The starting design is a 91-residue helical minibinder, and its target is a BACON domain-containing protein.

Target sequence: MMKNMYRNDEALTIRLKMPGTGKTVTSAPIHIGQKGGIDSAVISLKHEELPALAAGKTMTLTVESSEDGDAWTELDSPKLVATGGESNGSGSGEVFMRVPLEAGPWLRLKIAAETSAGDSTAQEAVLAVKV

Starting binder sequence: SREEIARRAEEVYEELVKLMEKIDFELFREGKAPGREELIRLLKRFARLMSRYLGVSPEKEKRMAKFFIMAAEQGGREQLLSILSYYADKL

Modelled complex:
Amino acid sequence: MMKNMYRNDEALTIRLKMPGTGKTVTSAPIHIGQKGGIDSAVISLKHEELPALAAGKTMTLTVESSEDGDAWTELDSPKLVATGGESNGSGSGEVFMRVPLEAGPWLRLKIAAETSAGDSTAQEAVLAVKV
Amino acid sequence: SREEIARRAEEVYEELVKLMEKIDFELFREGKAPGREELIRLLKRFARLMSRYLGVSPEKEKRMAKFFIMAAEQGGREQLLSILSYYADKL
Repeated sequence: MMKNMYRNDEALTIRLKMPGTGKTVTSAPIHIGQKGGIDSAVISLKHEELPALAAGKTMTLTVESSEDGDAWTELDSPKLVATGGESNGSGSGEVFMRVPLEAGPWLRLKIAAETSAGDSTAQEAVLAVKV
Repeated sequence: SREEIARRAEEVYEELVKLMEKIDFELFREGKAPGREELIRLLKRFARLMSRYLGVSPEKEKRMAKFFIMAAEQGGREQLLSILSYYADKL
């Protein structure tokens, strides 16, 4: 009884360090099946400036969803791609959208670094889900 | 019994909530928080009890424990509490 009084109904935020070159990382899952359902929720993806992102190389941020927390499927959107400029580096980026209707109740951030992308492991990306 | 497992899981959940009030989650992210080892131990114990209660495989138990630890590191107190509460509500 009392244990349920500690539930947090506000938006949840995950901070995840950018992967090393050629690597893919995934975050802790967020469960969004809260009061009011998932059709009103908004996904926010953000990354900070990536000064070491190699020219022409990419960091790709996507969201995976799952029905059960075990089997994950990448959503077509949102998708946020950072690309290194001619003098290396990328500015910050962000994208917002409603959670797709086909998404399961479990969400996680996925970040993939192209090979030879430079070392952006000191920087972070953020997944936030707001109701 | 399933009832006894649930009771034990509720006890561990309450211990987790109390410990989480004392943890500095910014230091936890950096691997430096006092109480880190105790929090990880309790998270693993809760995952085991929940896994026995829900009847899930040992592989899924390990994954659950890993997700709790990752939630503490990547989302802090609020994210960890949210996912723990999701499981505790099943009891």

The structures and binding effects described here all come from computational prediction, not laboratory measurement.

The binder sits mainly on its fourth and fifth helices. From helix 4, Phe67, Met70 and Gln74 lie along the target loop running from Ser27 to Pro29, while Lys60 and Arg63 form salt bridges with target Asp70. Helix 5 covers target Leu12, Ile14, His31 and Trp106. Helices 1 and 2 add salt bridges to target Lys3, Arg15 and Glu124. Each mutant changes the binder, and is built on and compared with the best design so far.

## Mutant 1: position 79

The first change is tyrosine in place of Gln79, a helix 5 residue that rests against target Ile14 and hydrogen bonds to the backbone of target Pro29. This is predicted to weaken binding greatly. The mutant has no reliable placement on the target, possibly because a rigid aromatic ring needs more room than the site offers. Gln79 stays.

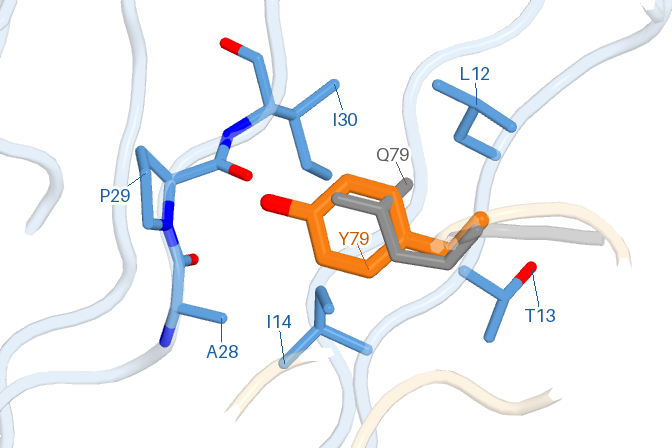
Tyrosine (orange) in place of Gln79 (gray), overlaid on the earlier design's pose, with target residues including Ile14 and Pro29 in blue. Each close-up shows one of several predicted models, with close polar atoms joined by dashes; a bond that most other predictions lack is treated as absent in the text.

## Mutant 2: position 75

Isoleucine goes in place of Gly75, which grazes target Thr13 and Ile14 from helix 4. The predicted consequence is much weaker binding. No dependable complex emerges. Having no side chain, glycine probably allows a close approach to the target strand that isoleucine blocks, and it is retained.

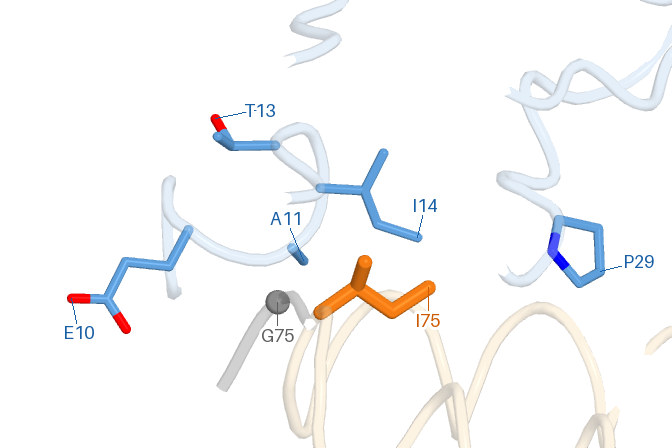
Isoleucine in place of Gly75, with target Thr13, Ile14 and Pro29.

## Mutant 3: positions 75 and 88

This mutant has leucine in place of Gly75, beside target Thr13 and Ile14, and tryptophan in place of Ala88, a helix 5 residue with no consistent partner at this stage. Computed affinity stands far below that of the best design so far, and both changes are dropped. The binding geometry is uncertain. Crowding at position 75 would fit the isoleucine result, but the two changes cannot be separated here.

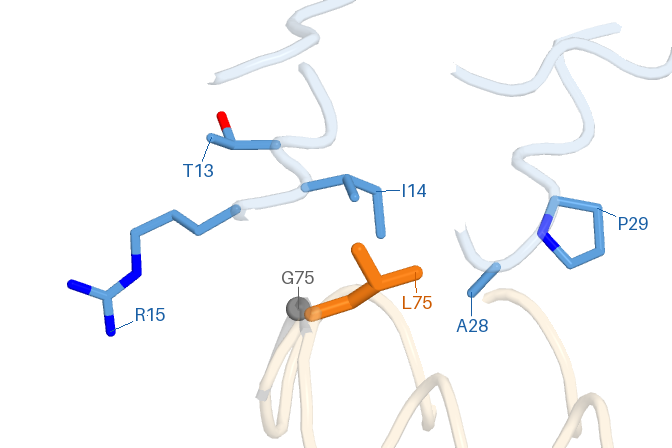
Leucine in place of Gly75, overlaid on the earlier design's pose, with target Thr13, Ile14 and Arg15.

## Mutant 4: position 82

Next comes asparagine in place of Ser82, which lies against target Leu12 from helix 5. As I read the prediction, this is a gain for binding. Asn82 keeps that contact, reaches target His31 and hydrogen bonds to its backbone. The longer amide side chain seems to span a gap that serine cannot. Asn82 is carried forward.

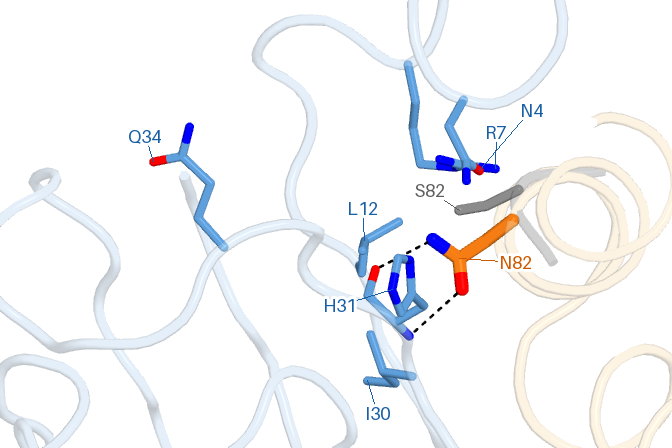
Asparagine in place of Ser82, with target Leu12, Ile30 and His31.

## Mutant 5: position 81

Glutamate goes in place of Leu81, a helix 5 residue that only brushes target Arg7. Modelled engagement of the target is comparable to the best design so far. Glu81 finds no lasting partner, and a contact between binder Ala88 and target Lys3 disappears. A nearby arginine evidently does not guarantee a salt bridge. Leu81 stays.

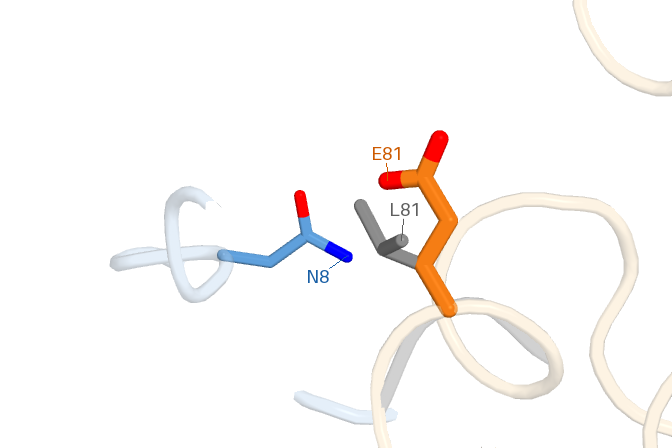
Glutamate in place of Leu81, with target Asn8.

## Mutant 6: position 78

Here the change is proline in place of Glu78, whose negative charge sits near that of target Glu10. It is predicted to strengthen binding. Pro78 makes only light contact with target Glu10 and Leu12, so relief of charge repulsion is a likely reason. Proline also tends to be tolerated near the start of a helix, as here in helix 5. Pro78 joins the design.

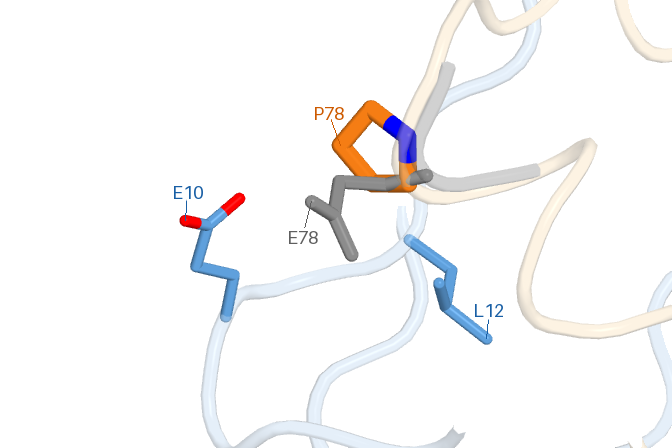
Proline in place of Glu78, with target Glu10 and Leu12.

## Mutant 7: position 89

Near the end of helix 5, histidine goes in place of Asp89, which skims target Lys3. The expected consequence is preserved binding. His89 settles more fully against the lysine, but this peripheral contact appears to add little. Asp89 remains.

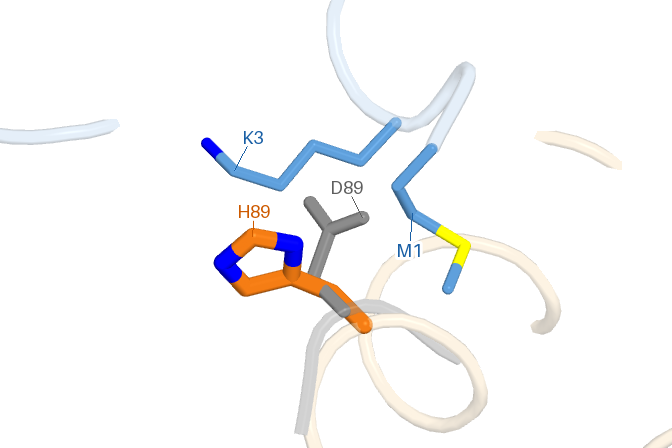
Histidine in place of Asp89, with target Met1 and Lys3.

## Mutant 8: position 60

This mutant puts leucine in place of Lys60, a salt bridge partner of target Asp70. Predicted affinity falls below that of the best design so far. Leu60 hardly reaches the aspartate and has no charge to pair with it, which probably explains the drop. Lys60 is kept.

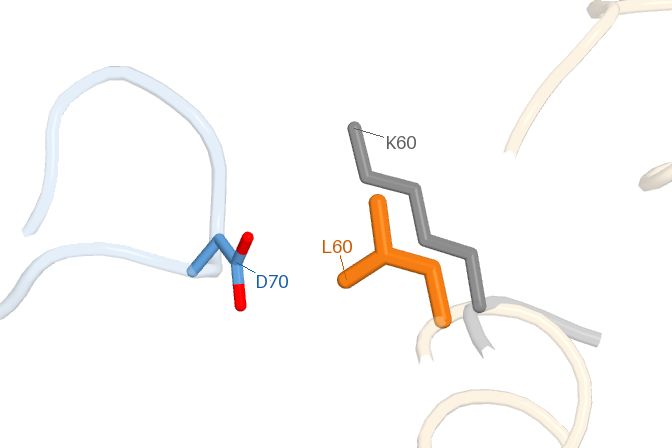
Leucine in place of Lys60, with target Asp70.

## Mutant 9: position 74

Aspartate goes in place of Gln74. The glutamine nestles against target Ile14 and Ser27 and hydrogen bonds to the backbone of target Ala28, while its own backbone bonds to that of target Arg15. I read the computed result as a large loss for binding. The mutant finds no convincing pose. Aspartate is shorter, lacks glutamine's side-chain hydrogen bond donor and would likely bury an unpaired charge. Gln74 stays.

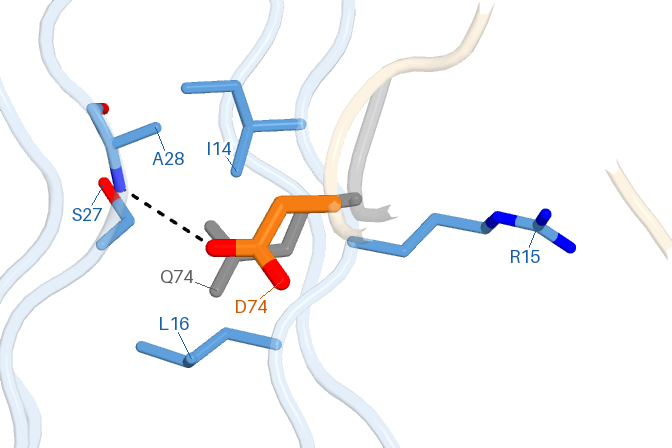
Aspartate in place of Gln74, with target Ile14, Arg15, Ser27 and Ala28.

## Mutant 10: position 83

The change is tryptophan in place of Ile83, which leans on target Trp106 from helix 5. Predicted engagement is sharply reduced relative to the best design so far. There is no trustworthy pose to inspect, but the large indole ring plausibly overfills a space suited to isoleucine. The change is discarded.

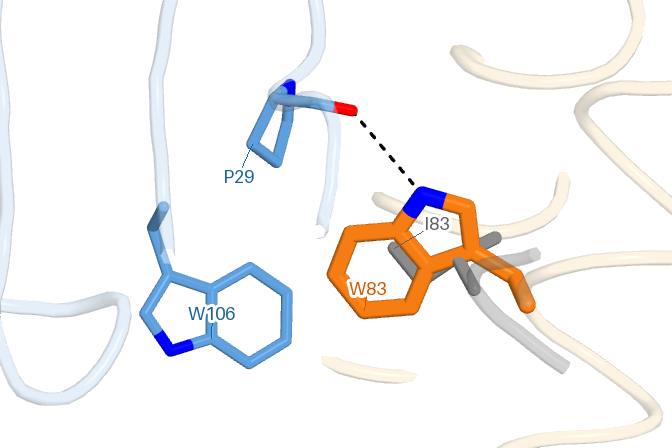
Tryptophan in place of Ile83, with target Pro29 and Trp106.

## Mutant 11: position 26

On helix 2, arginine goes in place of Glu26, which forms a salt bridge with target Arg15. This charge reversal leaves predicted binding about as it is. Arg26 has no persistent contact with the target. It may simply turn toward solvent, and the original bridge seems to contribute little. Glu26 remains.

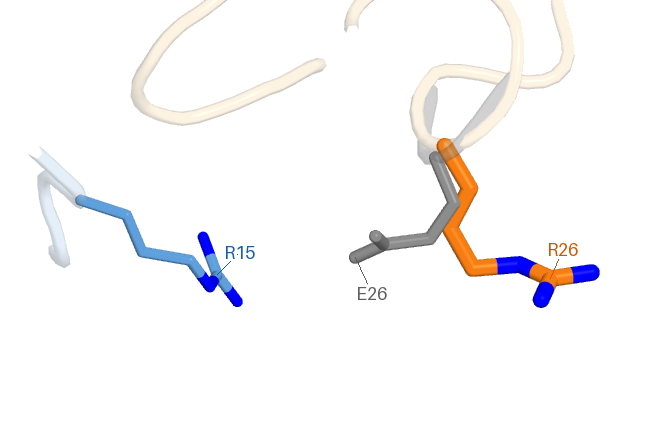
Arginine in place of Glu26, with target Arg15.

## Mutant 12: position 82

Now histidine goes in place of Asn82, which touches target Leu12 and His31 and hydrogen bonds to the latter's backbone. The modelled consequence is weakened binding. His82 keeps the hydrogen bond and the leucine contact but no longer packs against target His31, while binder Gln74 gains contact with target Ala28. The ring probably fits less snugly than the compact amide, so Asn82 stays.

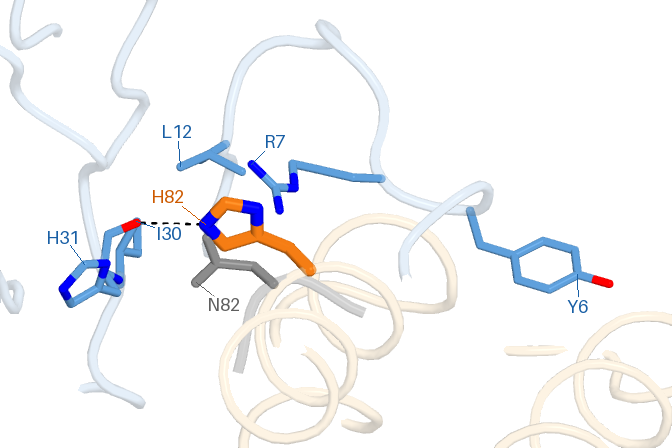
Histidine in place of Asn82, with target Leu12, Ile30 and His31.

## Mutant 13: position 26

This mutant has aspartate in place of Glu26, the partner of target Arg15. Computed affinity stands roughly level with that of the best design so far. Asp26 keeps the charge but loses the salt bridge, presumably for lack of reach, again suggesting that the bridge matters little. The design keeps Glu26.

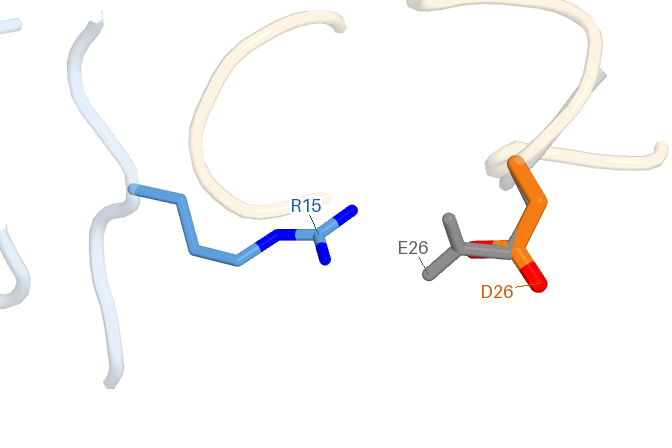
Aspartate in place of Glu26, with target Arg15.

## Mutant 14: positions 13 and 67

Two changes arrive together: phenylalanine in place of Tyr13, which grazes target Tyr6 from helix 1, and aspartate in place of Phe67, which rests on target Pro29. Going by the prediction, the pair is a gain for binding. Phe13 now packs against target Tyr6, and Asp67 still contacts the proline. Closer aromatic packing could be the reason, but neither change is tested alone, so neither can take the credit. Both are carried forward.

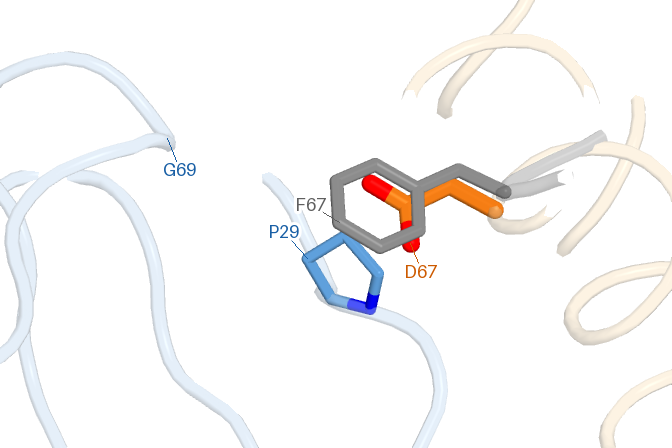
Aspartate in place of Phe67, with target Pro29 and Gly69.

## Mutant 15: position 79

Alanine goes in place of Gln79, which by now touches target Ile14 and Ile30 and still hydrogen bonds to the backbone of target Pro29. Modelled engagement improves on the best design so far. Ala79 loses the hydrogen bond and only brushes target Leu12 and Ile14, so the contacts alone do not explain the gain. Together with the tyrosine result, it suggests a tight spot where a small residue lets the helix sit more comfortably. Ala79 is adopted.

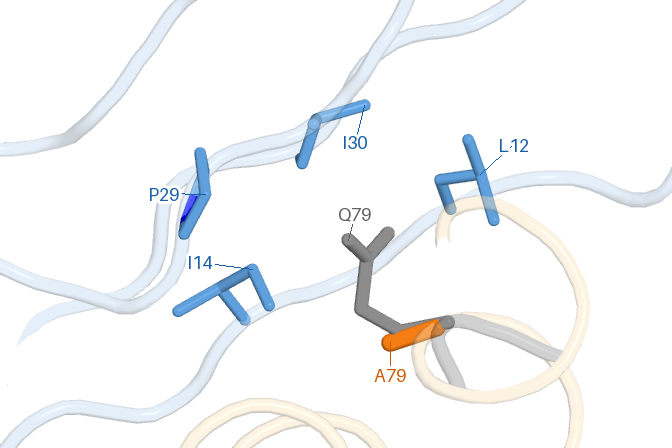
Alanine in place of Gln79, with target Leu12, Ile14, Pro29 and Ile30.

## Mutant 16: position 83

Here lysine goes in place of Ile83, the neighbor of target Trp106. The change is expected to weaken binding severely. Lys83 makes only glancing contact with target Pro29 and Trp106. Elsewhere, binder Phe13 picks up target Met2, and binder Lys60 loses its packing against target Asp70. Since tryptophan also fares badly, this position seems to need both hydrophobic character and moderate size. Ile83 stays.

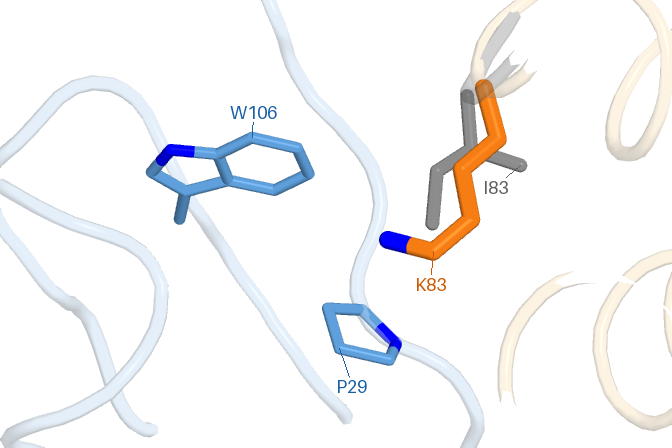
Lysine in place of Ile83, with target Pro29 and Trp106.

## Mutant 17: positions 17 and 74

This mutant combines tryptophan in place of Val17, which meets target Tyr6 from helix 1, with leucine in place of Gln74, which contacts target Ile14, Arg15, Ser27 and Ala28. The computed consequence is greatly weakened binding.

Trp17 makes no stable contact, and binder Leu81 loses its hold on target Tyr6. Leu74 lies against target Ile14, Arg15, Leu16 and Ser27 and keeps the backbone bond to Arg15, but its side chain cannot hydrogen bond to target Ala28. The missing bond, the disturbed packing around the tyrosine, or both could be responsible. Neither change is kept.

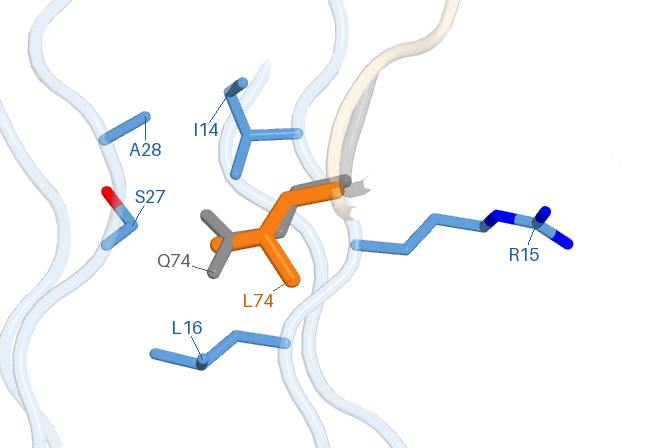
Leucine in place of Gln74, with target Ile14, Arg15, Leu16, Ser27 and Ala28.

## Mutant 18: position 26

Glutamine goes in place of Glu26, neutralizing the side chain that pairs with target Arg15. Predicted affinity stands about even with that of the best design so far. Gln26 has no regular target contact. Like arginine and aspartate, it gives up the salt bridge at no clear cost, perhaps because water competes well for these charges. Glu26 stays.

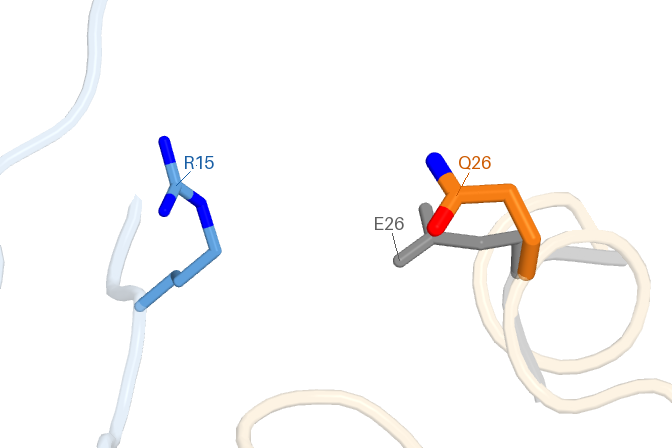
Glutamine in place of Glu26, with target Arg15.

## The best design and what the target wants

Mutant 15 is the best design overall, with predicted binding far better than that of the start and a confidently modelled interface. It differs from the start by Phe13, Asp67, Pro78, Ala79 and Asn82.

Final binder sequence: SREEIARRAEEVFEELVKLMEKIDFELFREGKAPGREELIRLLKRFARLMSRYLGVSPEKEKRMAKDFIMAAEQGGRPALLNILSYYADKL

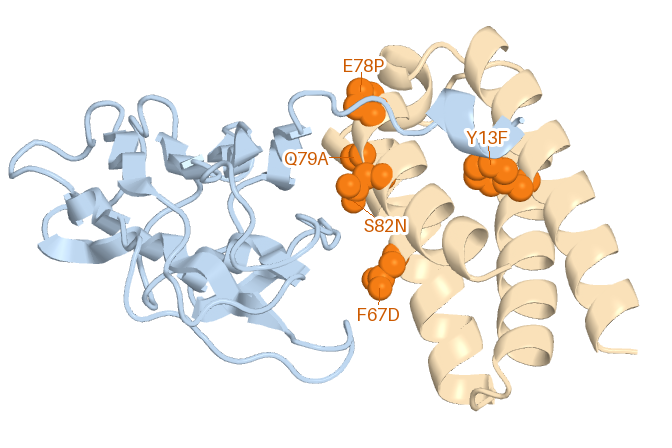
The whole final complex, with the target in pale blue, the binder in pale orange and the side chains that differ from the start as orange spheres.

The predictions favor an interface carried by binder helices 4 and 5, with amide side chains reaching the target's backbone: Gln74 to target Ala28, and Asn82 to target His31. They also favor a medium-sized hydrophobic residue at binder position 83 against target Trp106, and a positive charge at position 60 facing target Asp70. Binder Arg29, Arg63, Met70 and Tyr86 contribute further contacts, though no mutant tests them. Binder Phe13, Val17 and Leu81 give target Tyr6 a hydrophobic surround, with Phe13 supported only in combination with Asp67.

The predictions also prefer small residues near target Ile14, namely glycine at binder position 75 and alanine at 79, and uncharged proline over glutamate at 78, beside target Glu10. Binder positions 26, 81 and 89 tolerate the changes tried without benefiting from them. What the predictions advise against is bulk at 75 or 79, a large ring or a lysine at 83, histidine at 82, losing the charge at 60, and giving up the glutamine at 74.